Q: The target is an archaeal DNA-binding protein with this sequence: MERVRLLKTRALNAYERVLDALEAGDYDWAIFLLEQAFQLLIKYILALKLGYFPRVHSISRLLEEAEEVSNEFPDFLARYRNQIAVLEDAYIASRYYPRRYREEDVRDKLEIFKELLELVERHEE

The starting minibinder has this one: MSSPSDSRDKAEFLIEQFRELRRQLRERKISRKRARRLLGFARFLIRLYRDEGYLSEEELRRAMDLYRELLAEAE

The two are predicted to dock like this:
Amino acid sequence: MERVRLLKTRALNAYERVLDALEAGDYDWAIFLLEQAFQLLIKYILALKLGYFPRVHSISRLLEEAEEVSNEFPDFLARYRNQIAVLEDAYIASRYYPRRYREEDVRDKLEIFKELLELVERHEE
Amino acid sequence: MSSPSDSRDKAEFLIEQFRELRRQLRERKISRKRARRLLGFARFLIRLYRDEGYLSEEELRRAMDLYRELLAEAE
Repeated sequence: MERVRLLKTRALNAYERVLDALEAGDYDWAIFLLEQAFQLLIKYILALKLGYFPRVHSISRLLEEAEEVSNEFPDFLARYRNQIAVLEDAYIASRYYPRRYREEDVRDKLEIFKELLELVERHEE
Repeated sequence: MSSPSDSRDKAEFLIEQFRELRRQLRERKISRKRARRLLGFARFLIRLYRDEGYLSEEELRRAMDLYRELLAEAE
């Protein structure tokens, strides 16, 4: 129970670090941090509702597993598939393409994160 | 790569970010203040990756050694 709540706390802490990076103009680092915020938030709702989460590290696969909580999670994945793919590949892409992200890229994905947070909070009960 | 290579990818990402930051510092393309800020974000990620099990003990030790070296260079 306490470990489950820690997942949400870590997700929100990572989200705060995304805001710090965005304010400072460090958009690539904002994306790296945001990818973690997504993973932790989905792991939280899986642990809360199912009592476990799979040992996968892909936002897409975590959202697919969250179908057991609600079809809204795979629907969320389908709606934002391309944006989520960008988050998933950011650490690989950074090895091949120097500085790839702009403020708009971060802001767009922050809005998607906020939608996920609202979705997760609707299912906490 | 959602399989056994995930932790290796995270460790390689950290090493590459540190190499890029070192290059920027030595080429004077980044201020020491901004470098210290980016190192703060990197340290946060190292802790998250450790807690999530993405890093072996050796990978964690290597990442922390690089972090400390770059922090000293950014002084």

A: All structures and binding changes here are computed by a model that assesses each variant's interface, and none is measured.

Q: In the binder, Asp9 on helix 1 rests against target Tyr91, while Arg37 on helix 2 touches target Ala24 and forms a salt bridge with Asp26. Indicate whether p.Asp9Ser with p.Arg37Lys raises, lowers, or preserves predicted binding.

A: The pair lowers it sharply, so the starting design remains the running best. Ser9 still meets Tyr91, but Lys37 only grazes Ala24 and loses the salt bridge. Lysine's shorter reach may be responsible, though the two mutations are not separated here.

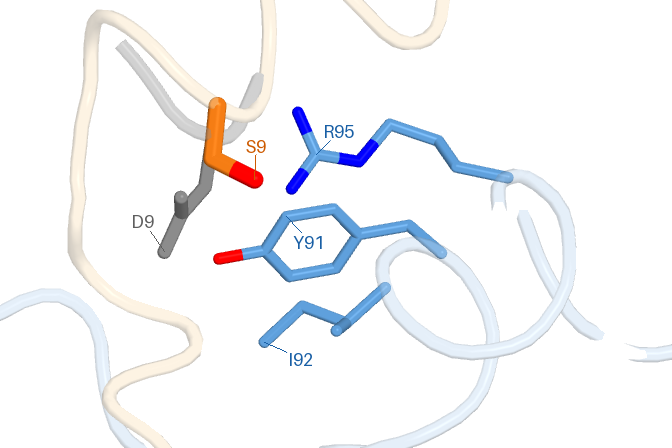
The p.Asp9Ser site near target Tyr91, Ile92 and Arg95, with the old side chain gray, the new one orange and target residues blue. Here and below, any dashes link polar atoms that lie close in one sampled model; the text follows the consensus of the predictions, so the two can differ.

Q: Binder Phe13, on helix 1, lies against target Phe32 and Tyr91. Binder Phe41, on helix 2, covers target Asp20, Ala21, Trp29 and Leu33. True or false: with p.Phe13Tyr and p.Phe41Leu, predicted binding is less tight than for the running best.

A: True, it is less tight. Tyr13 keeps both partners and adds target Ser94. Leu41 keeps Trp29 and Leu33 but trades Asp20 and Ala21 for target Arg17. Leucine may fill this patch less well than a ring, although either mutation could contribute.

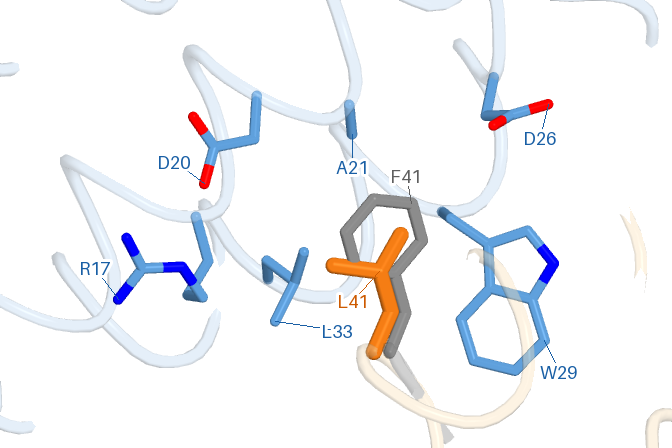
The p.Phe41Leu site with target Arg17, Asp20, Ala21, Trp29 and Leu33.

Q: Binder Ala42, on helix 2, touches target Trp29. Binder Tyr54, in a loop, hydrogen-bonds to target Gln39 and His57 and leans on the latter. Is predicted binding impaired by p.Ala42Ser with p.Tyr54Lys?

A: Yes, impaired. The more polar Ser42 hardly reaches Trp29, and Lys54 stays against His57 without either hydrogen bond. Both losses are plausible causes.

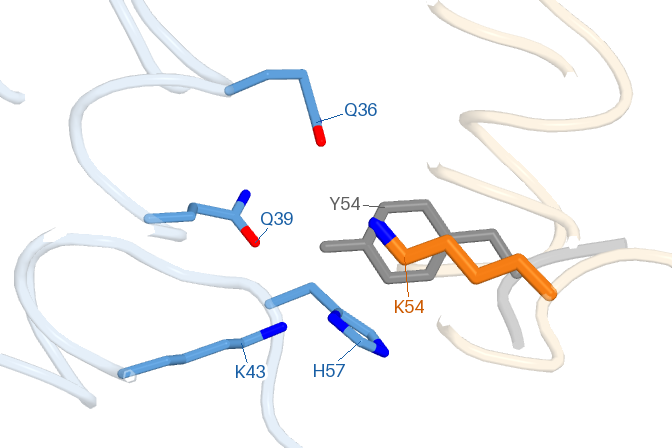
The p.Tyr54Lys site with target Gln39, Lys43 and His57.

Q: Back at binder Asp9, beside target Tyr91, indicate whether p.Asp9Ala alone raises, lowers, or preserves predicted binding.

A: It preserves it, and the running best is unchanged. Ala9 has no consistent target contact, so the aspartate seems dispensable. That points to p.Arg37Lys as the likelier cause of the earlier large drop.

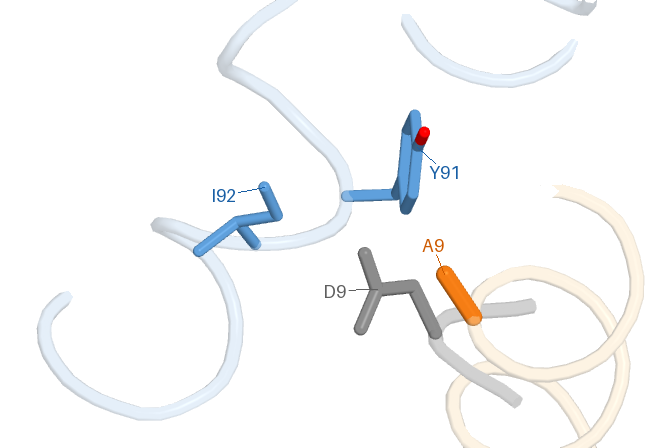
The p.Asp9Ala site with target Tyr91 and Ile92.

Q: Next, p.Phe41Ala removes the binder ring that covers target Asp20, Ala21, Trp29 and Leu33. True or false: this variant is expected to bind less tightly than the running best.

A: True. Ala41 contacts target Arg17, Trp29 and Leu33, but no longer Asp20 or Ala21. Elsewhere, binder Phe18 reaches Trp29 and binder Arg37 pairs with target Glu23, while the binder's salt bridge to target Lys43 and hydrogen bond to Gln39 disappear. A methyl group probably leaves the patch underfilled and lets the interface shift.

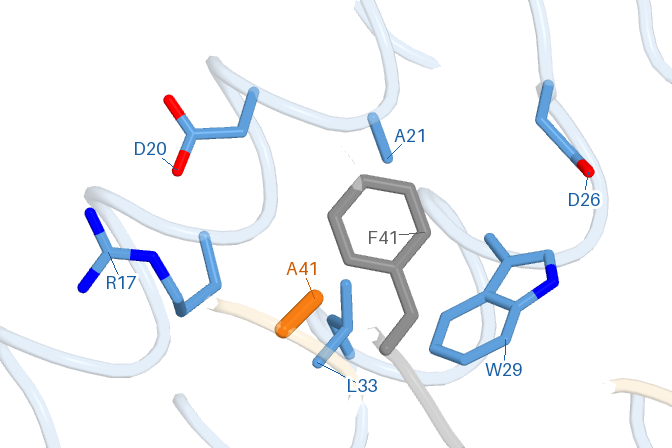
The p.Phe41Ala site with target Arg17, Asp20, Ala21, Trp29 and Leu33.

Q: Binder Gln17, on helix 1, also sits against target Trp29. Is modelled binding impaired by p.Gln17Glu?

A: No, it's preserved, with no gain to carry forward. Glu17 keeps the Trp29 contact, suggesting that the shared shape matters more here than the added charge.

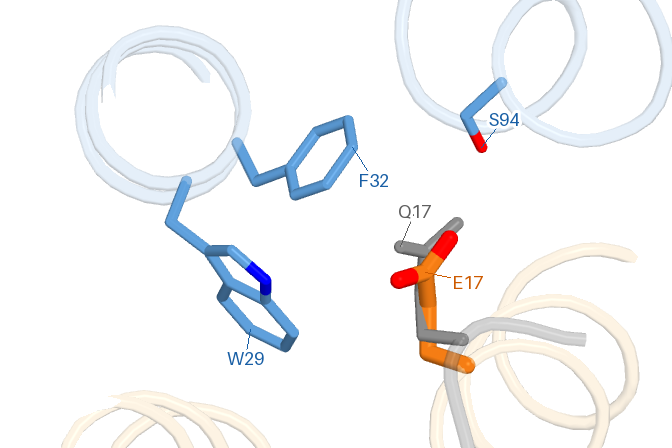
The p.Gln17Glu site with target Trp29, Phe32 and Ser94.

Q: Binder Arg37 pairs with target Asp26, and binder Phe41 covers the patch around target Trp29 and Leu33. Indicate whether p.Arg37Tyr with p.Phe41Lys raises, lowers, or preserves computed binding.

A: They lower it greatly. The model cannot place this binder reliably, so its contacts are unknown. Removing Asp26's charged partner and putting a charge on a largely nonpolar patch could both hurt.

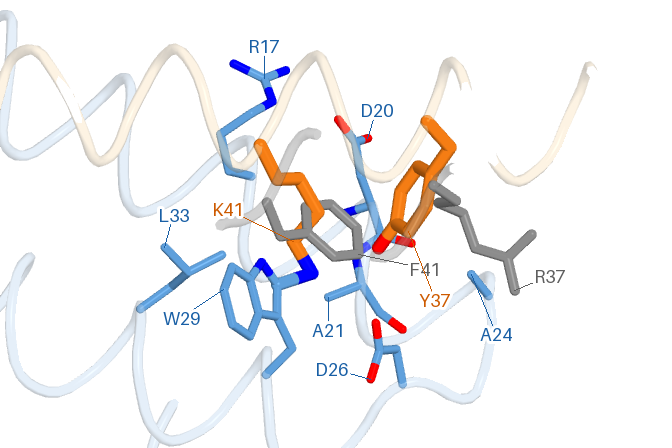
The p.Phe41Lys and p.Arg37Tyr sites with target Ala24, Asp26, Trp29 and Leu33.

Q: On helix 1, binder Lys10 forms a salt bridge with target Glu35 and touches Tyr91, while binder Phe13 meets target Phe32 and Tyr91. True or false: p.Lys10Leu with p.Phe13Leu is predicted to bind less tightly than the running best.

A: True, and by a wide margin. Leu10 touches target His57 and Tyr91 but cannot form the salt bridge, and Leu13 loses Phe32. The binder's N-terminal region finds new contacts, while its Ala42 and Leu48 lose target Trp29 and Gln36, respectively. The lost ring or the lost charge may unsettle the fit.

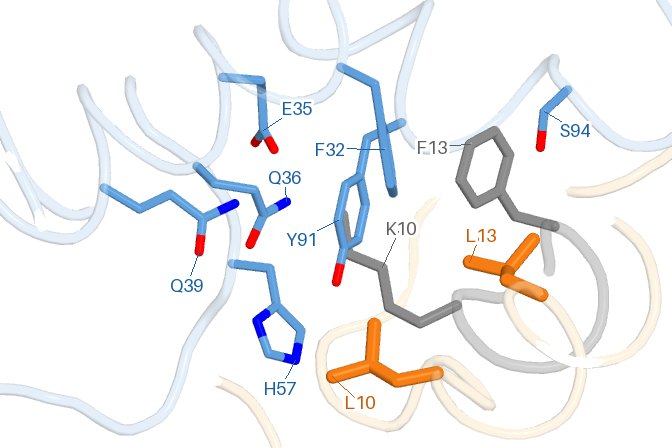
The p.Phe13Leu and p.Lys10Leu sites with target Phe32, Glu35, His57 and Tyr91.

Q: On helix 2, binder Arg34 forms a salt bridge with target Asp26, and binder Leu45 contacts target Trp29 and Leu33. Is predicted binding impaired by p.Arg34Lys with p.Leu45Ile?

A: Yes. Lys34 only brushes Asp26, and Ile45 keeps Leu33 but loses Trp29. Both swaps are conservative, yet each costs a contact, so reach and branching may matter along this helix.

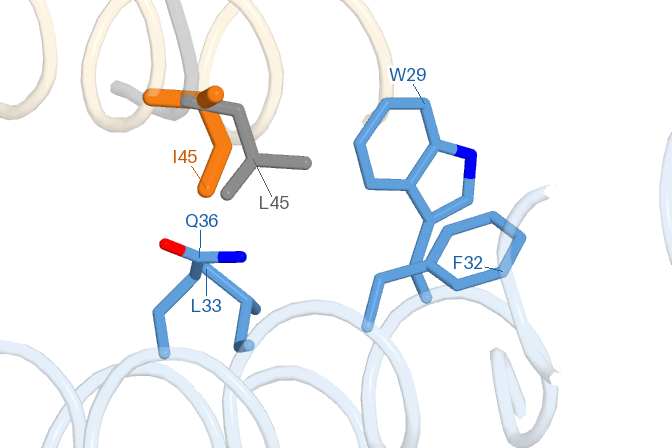
The p.Leu45Ile site with target Trp29, Phe32, Leu33 and Gln36.

Q: Binder Glu52, at the end of helix 2, forms a salt bridge with target Lys43. Indicate whether p.Glu52Met raises, lowers, or preserves predicted binding.

A: It raises it, and this variant becomes the running best. Met52 settles against target Leu7, Arg10 and Leu40, while binder Tyr54 now hydrogen-bonds to Lys43. The binder loses its contacts from Asp9 and Ala42, and the salt bridge between its Lys10 and target Glu35. Covering two leucines with a flexible nonpolar chain apparently outweighs these losses.

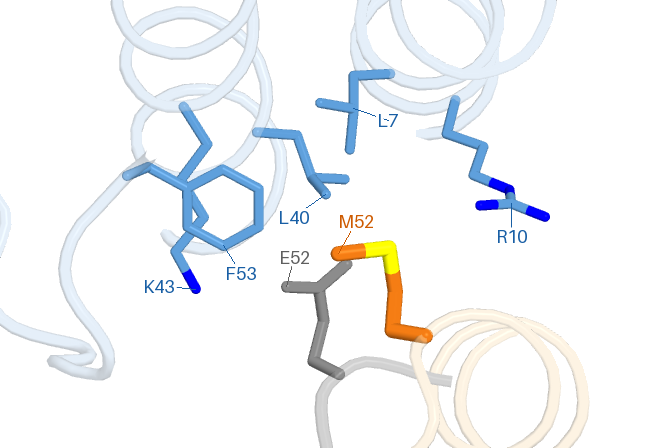
The p.Glu52Met site with target Leu7, Arg10, Leu40 and Lys43.

Q: With Met52 in place, binder Lys10 lies against target His57. True or false: adding p.Lys10Leu makes predicted binding less tight than for the running best.

A: False; it is roughly equal, and Lys10 stays. Leu10 scarcely meets His57, while binder Asp6 and Arg8 gain salt bridges to target Arg61 and Glu35, respectively. This casts suspicion on p.Phe13Leu in the earlier pair, although Lys10 still had its salt bridge to lose then.

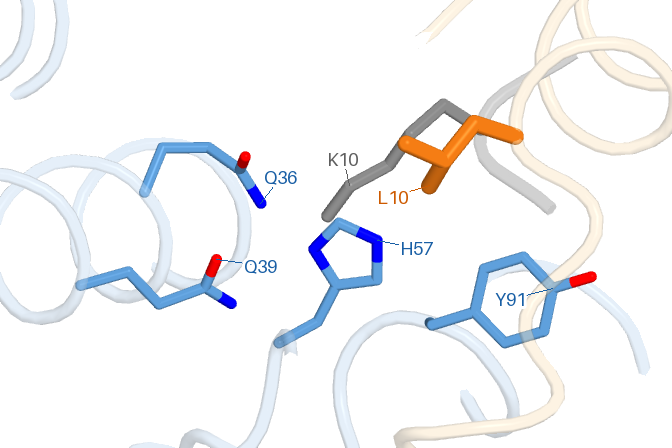
The p.Lys10Leu site with target Gln36, Gln39, His57 and Tyr91.

Q: Binder Tyr49, on helix 2, touches target Gln36. Binder Tyr54 hydrogen-bonds to target Lys43 and rests on His57. Is computed binding impaired by p.Tyr49Phe with p.Tyr54Phe?

A: Yes, impaired. Both rings keep their packing partners, but Phe54 has no hydroxyl to offer Lys43. That is the likeliest cost, though a role for the hydroxyl of Tyr49 cannot be excluded.

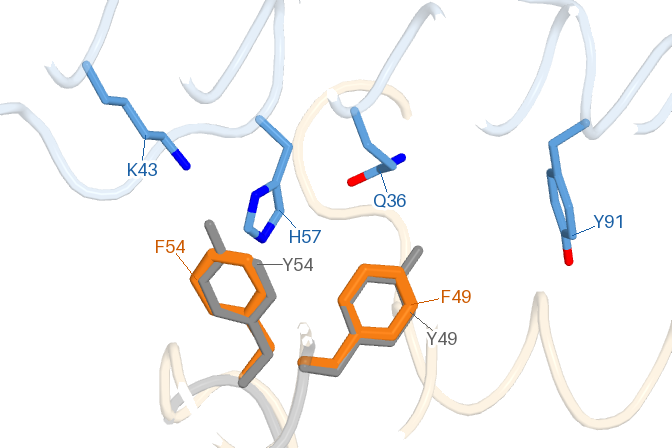
The p.Tyr49Phe and p.Tyr54Phe sites with target Gln36, Lys43, His57 and Tyr91.

Q: Binder Arg8, on helix 1, has no stable target contact, and binder Lys10 touches target His57. Indicate whether p.Arg8Gln with p.Lys10Met raises, lowers, or preserves modelled binding.

A: They lower it. Gln8 stays clear of the target, while Met10 meets His57 and target Tyr91, with a backbone hydrogen bond to the latter. Binder Phe13 trades Tyr91 for target Ser94, and binder Leu45 gains target Phe32. These contacts do not clearly explain the decline.

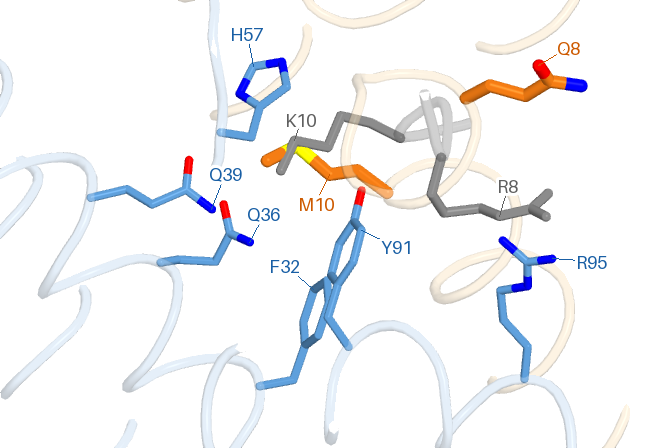
The p.Lys10Met and p.Arg8Gln sites with target Phe32, His57, Tyr91 and Arg95.

Q: On helix 2, binder Leu38 touches target Asp26 and Trp29, and binder Phe41 now covers those two plus Asp20, Ala21 and Leu33. True or false: p.Leu38Gln with p.Phe41Tyr is expected to bind less tightly than the running best.

A: False; it is expected to bind more tightly, and both mutations join Met52 in the running best. Gln38 hydrogen-bonds to Asp26 and Trp29 while still lying against the tryptophan. Tyr41 keeps all the ring's contacts except Asp20 and adds a hydrogen bond to Asp26. Binder Arg34 also bonds to the backbone of target Gly25, and binder Gln17 reaches target Phe32. The pair seems to satisfy the patch's polar rim while keeping its core covered, but neither mutation can be credited alone.

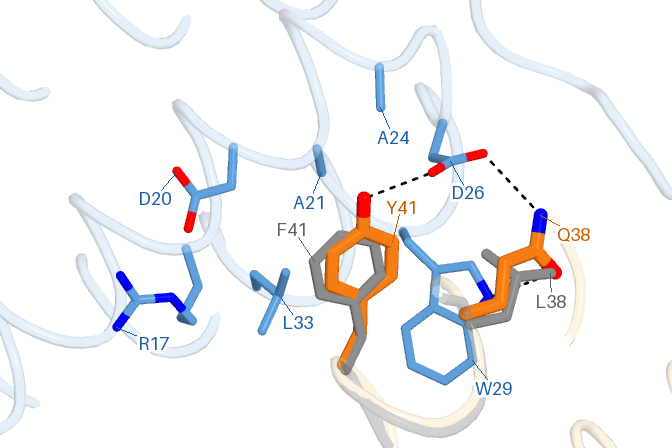
The p.Phe41Tyr and p.Leu38Gln sites with target Ala21, Asp26, Trp29 and Leu33.

Q: Binder Pro4, in the N-terminal loop, just grazes target His57. Binder Glu12, on helix 1, forms a salt bridge with target Arg95. Is predicted binding impaired by p.Pro4Ile with p.Glu12Asp?

A: No, it's preserved, and the running best stands. Ile4 makes no lasting contact, and the shorter Asp12 loses the salt bridge and only skims target Tyr91. That charge pair appears to contribute little.

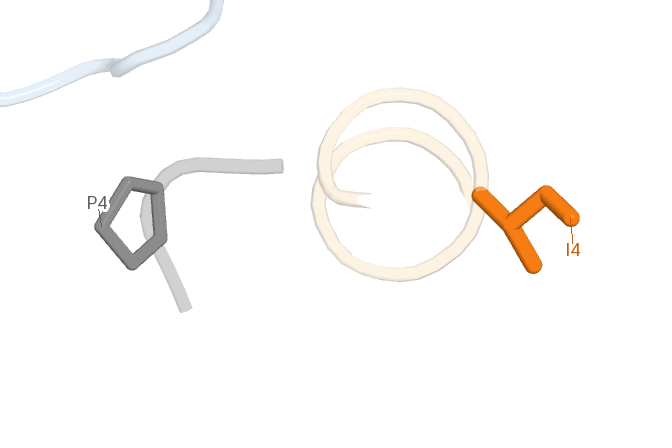
The p.Pro4Ile site, with the old binder laid onto the new pose and no target residue near enough to draw.

Q: Binder Met1, in the same loop, touches target Arg95. Binder Phe44, on helix 2, lies across target Asn13, Ala14, Arg17 and Leu33. Indicate whether p.Met1Ile with p.Phe44Glu raises, lowers, or preserves predicted binding.

A: They lower it substantially. Ile1 barely reaches target Arg61, and Glu44 retains only Arg17. Binder Asp51 gains a salt bridge with target Arg10, but binder Lys10 loses target His57, and binder Gln17 loses target Phe32 and Ser94. Replacing a well-packed ring with a charge is probably the main cost, though it is not tested alone.

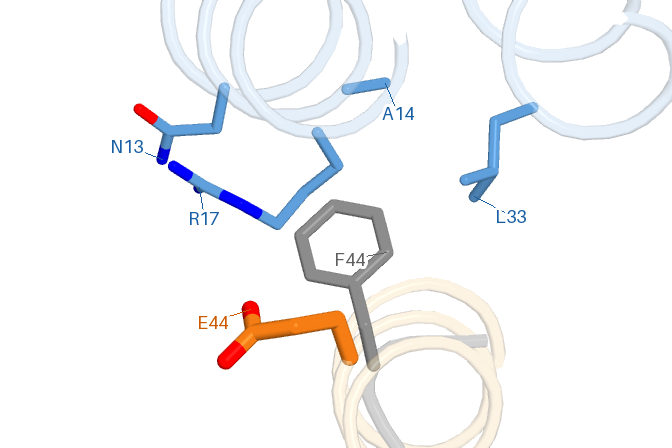
The p.Phe44Glu site with target Asn13, Ala14, Arg17 and Leu33.

Q: Which design is best overall?

A: The one carrying p.Leu38Gln, p.Phe41Tyr and p.Glu52Met. Its interface is modelled with confidence, and its predicted binding is far better than the starting design's. Its sequence is: MSSPSDSRDKAEFLIEQFRELRRQLRERKISRKRARRQLGYARFLIRLYRDMGYLSEEELRRAMDLYRELLAEAE

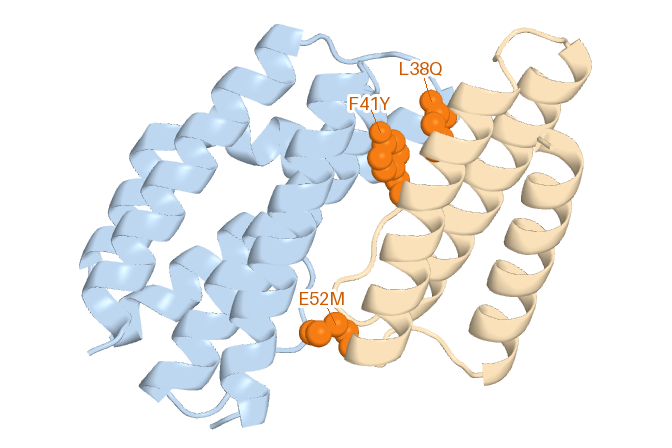
The whole final complex, with the target pale blue, the binder pale orange and side chains that differ from the start as orange spheres.

Q: What does this target want from a binder?

A: The predictions favor an interface carried mainly by helix 2. Binder position 41 needs an aromatic ring over target Trp29 and Leu33, and does best as Tyr41 alongside Gln38, both hydrogen-bonding to target Asp26. Position 52 favors nonpolar methionine against target Leu7 and Leu40, even at the price of a salt bridge.

Evidence from paired mutations, which is less certain, supports keeping binder Arg34 and Arg37 beside target Asp26, Phe44 and Leu45 against target Leu33, Phe13 against target Phe32, and the Tyr54 hydroxyl near target Lys43. Binder positions 4, 9, 10, 12 and 17 each tolerate at least one substitution. The predictions argue against shrinking the central rings, replacing them with charged side chains, or assuming that lysine can stand in for arginine at Asp26.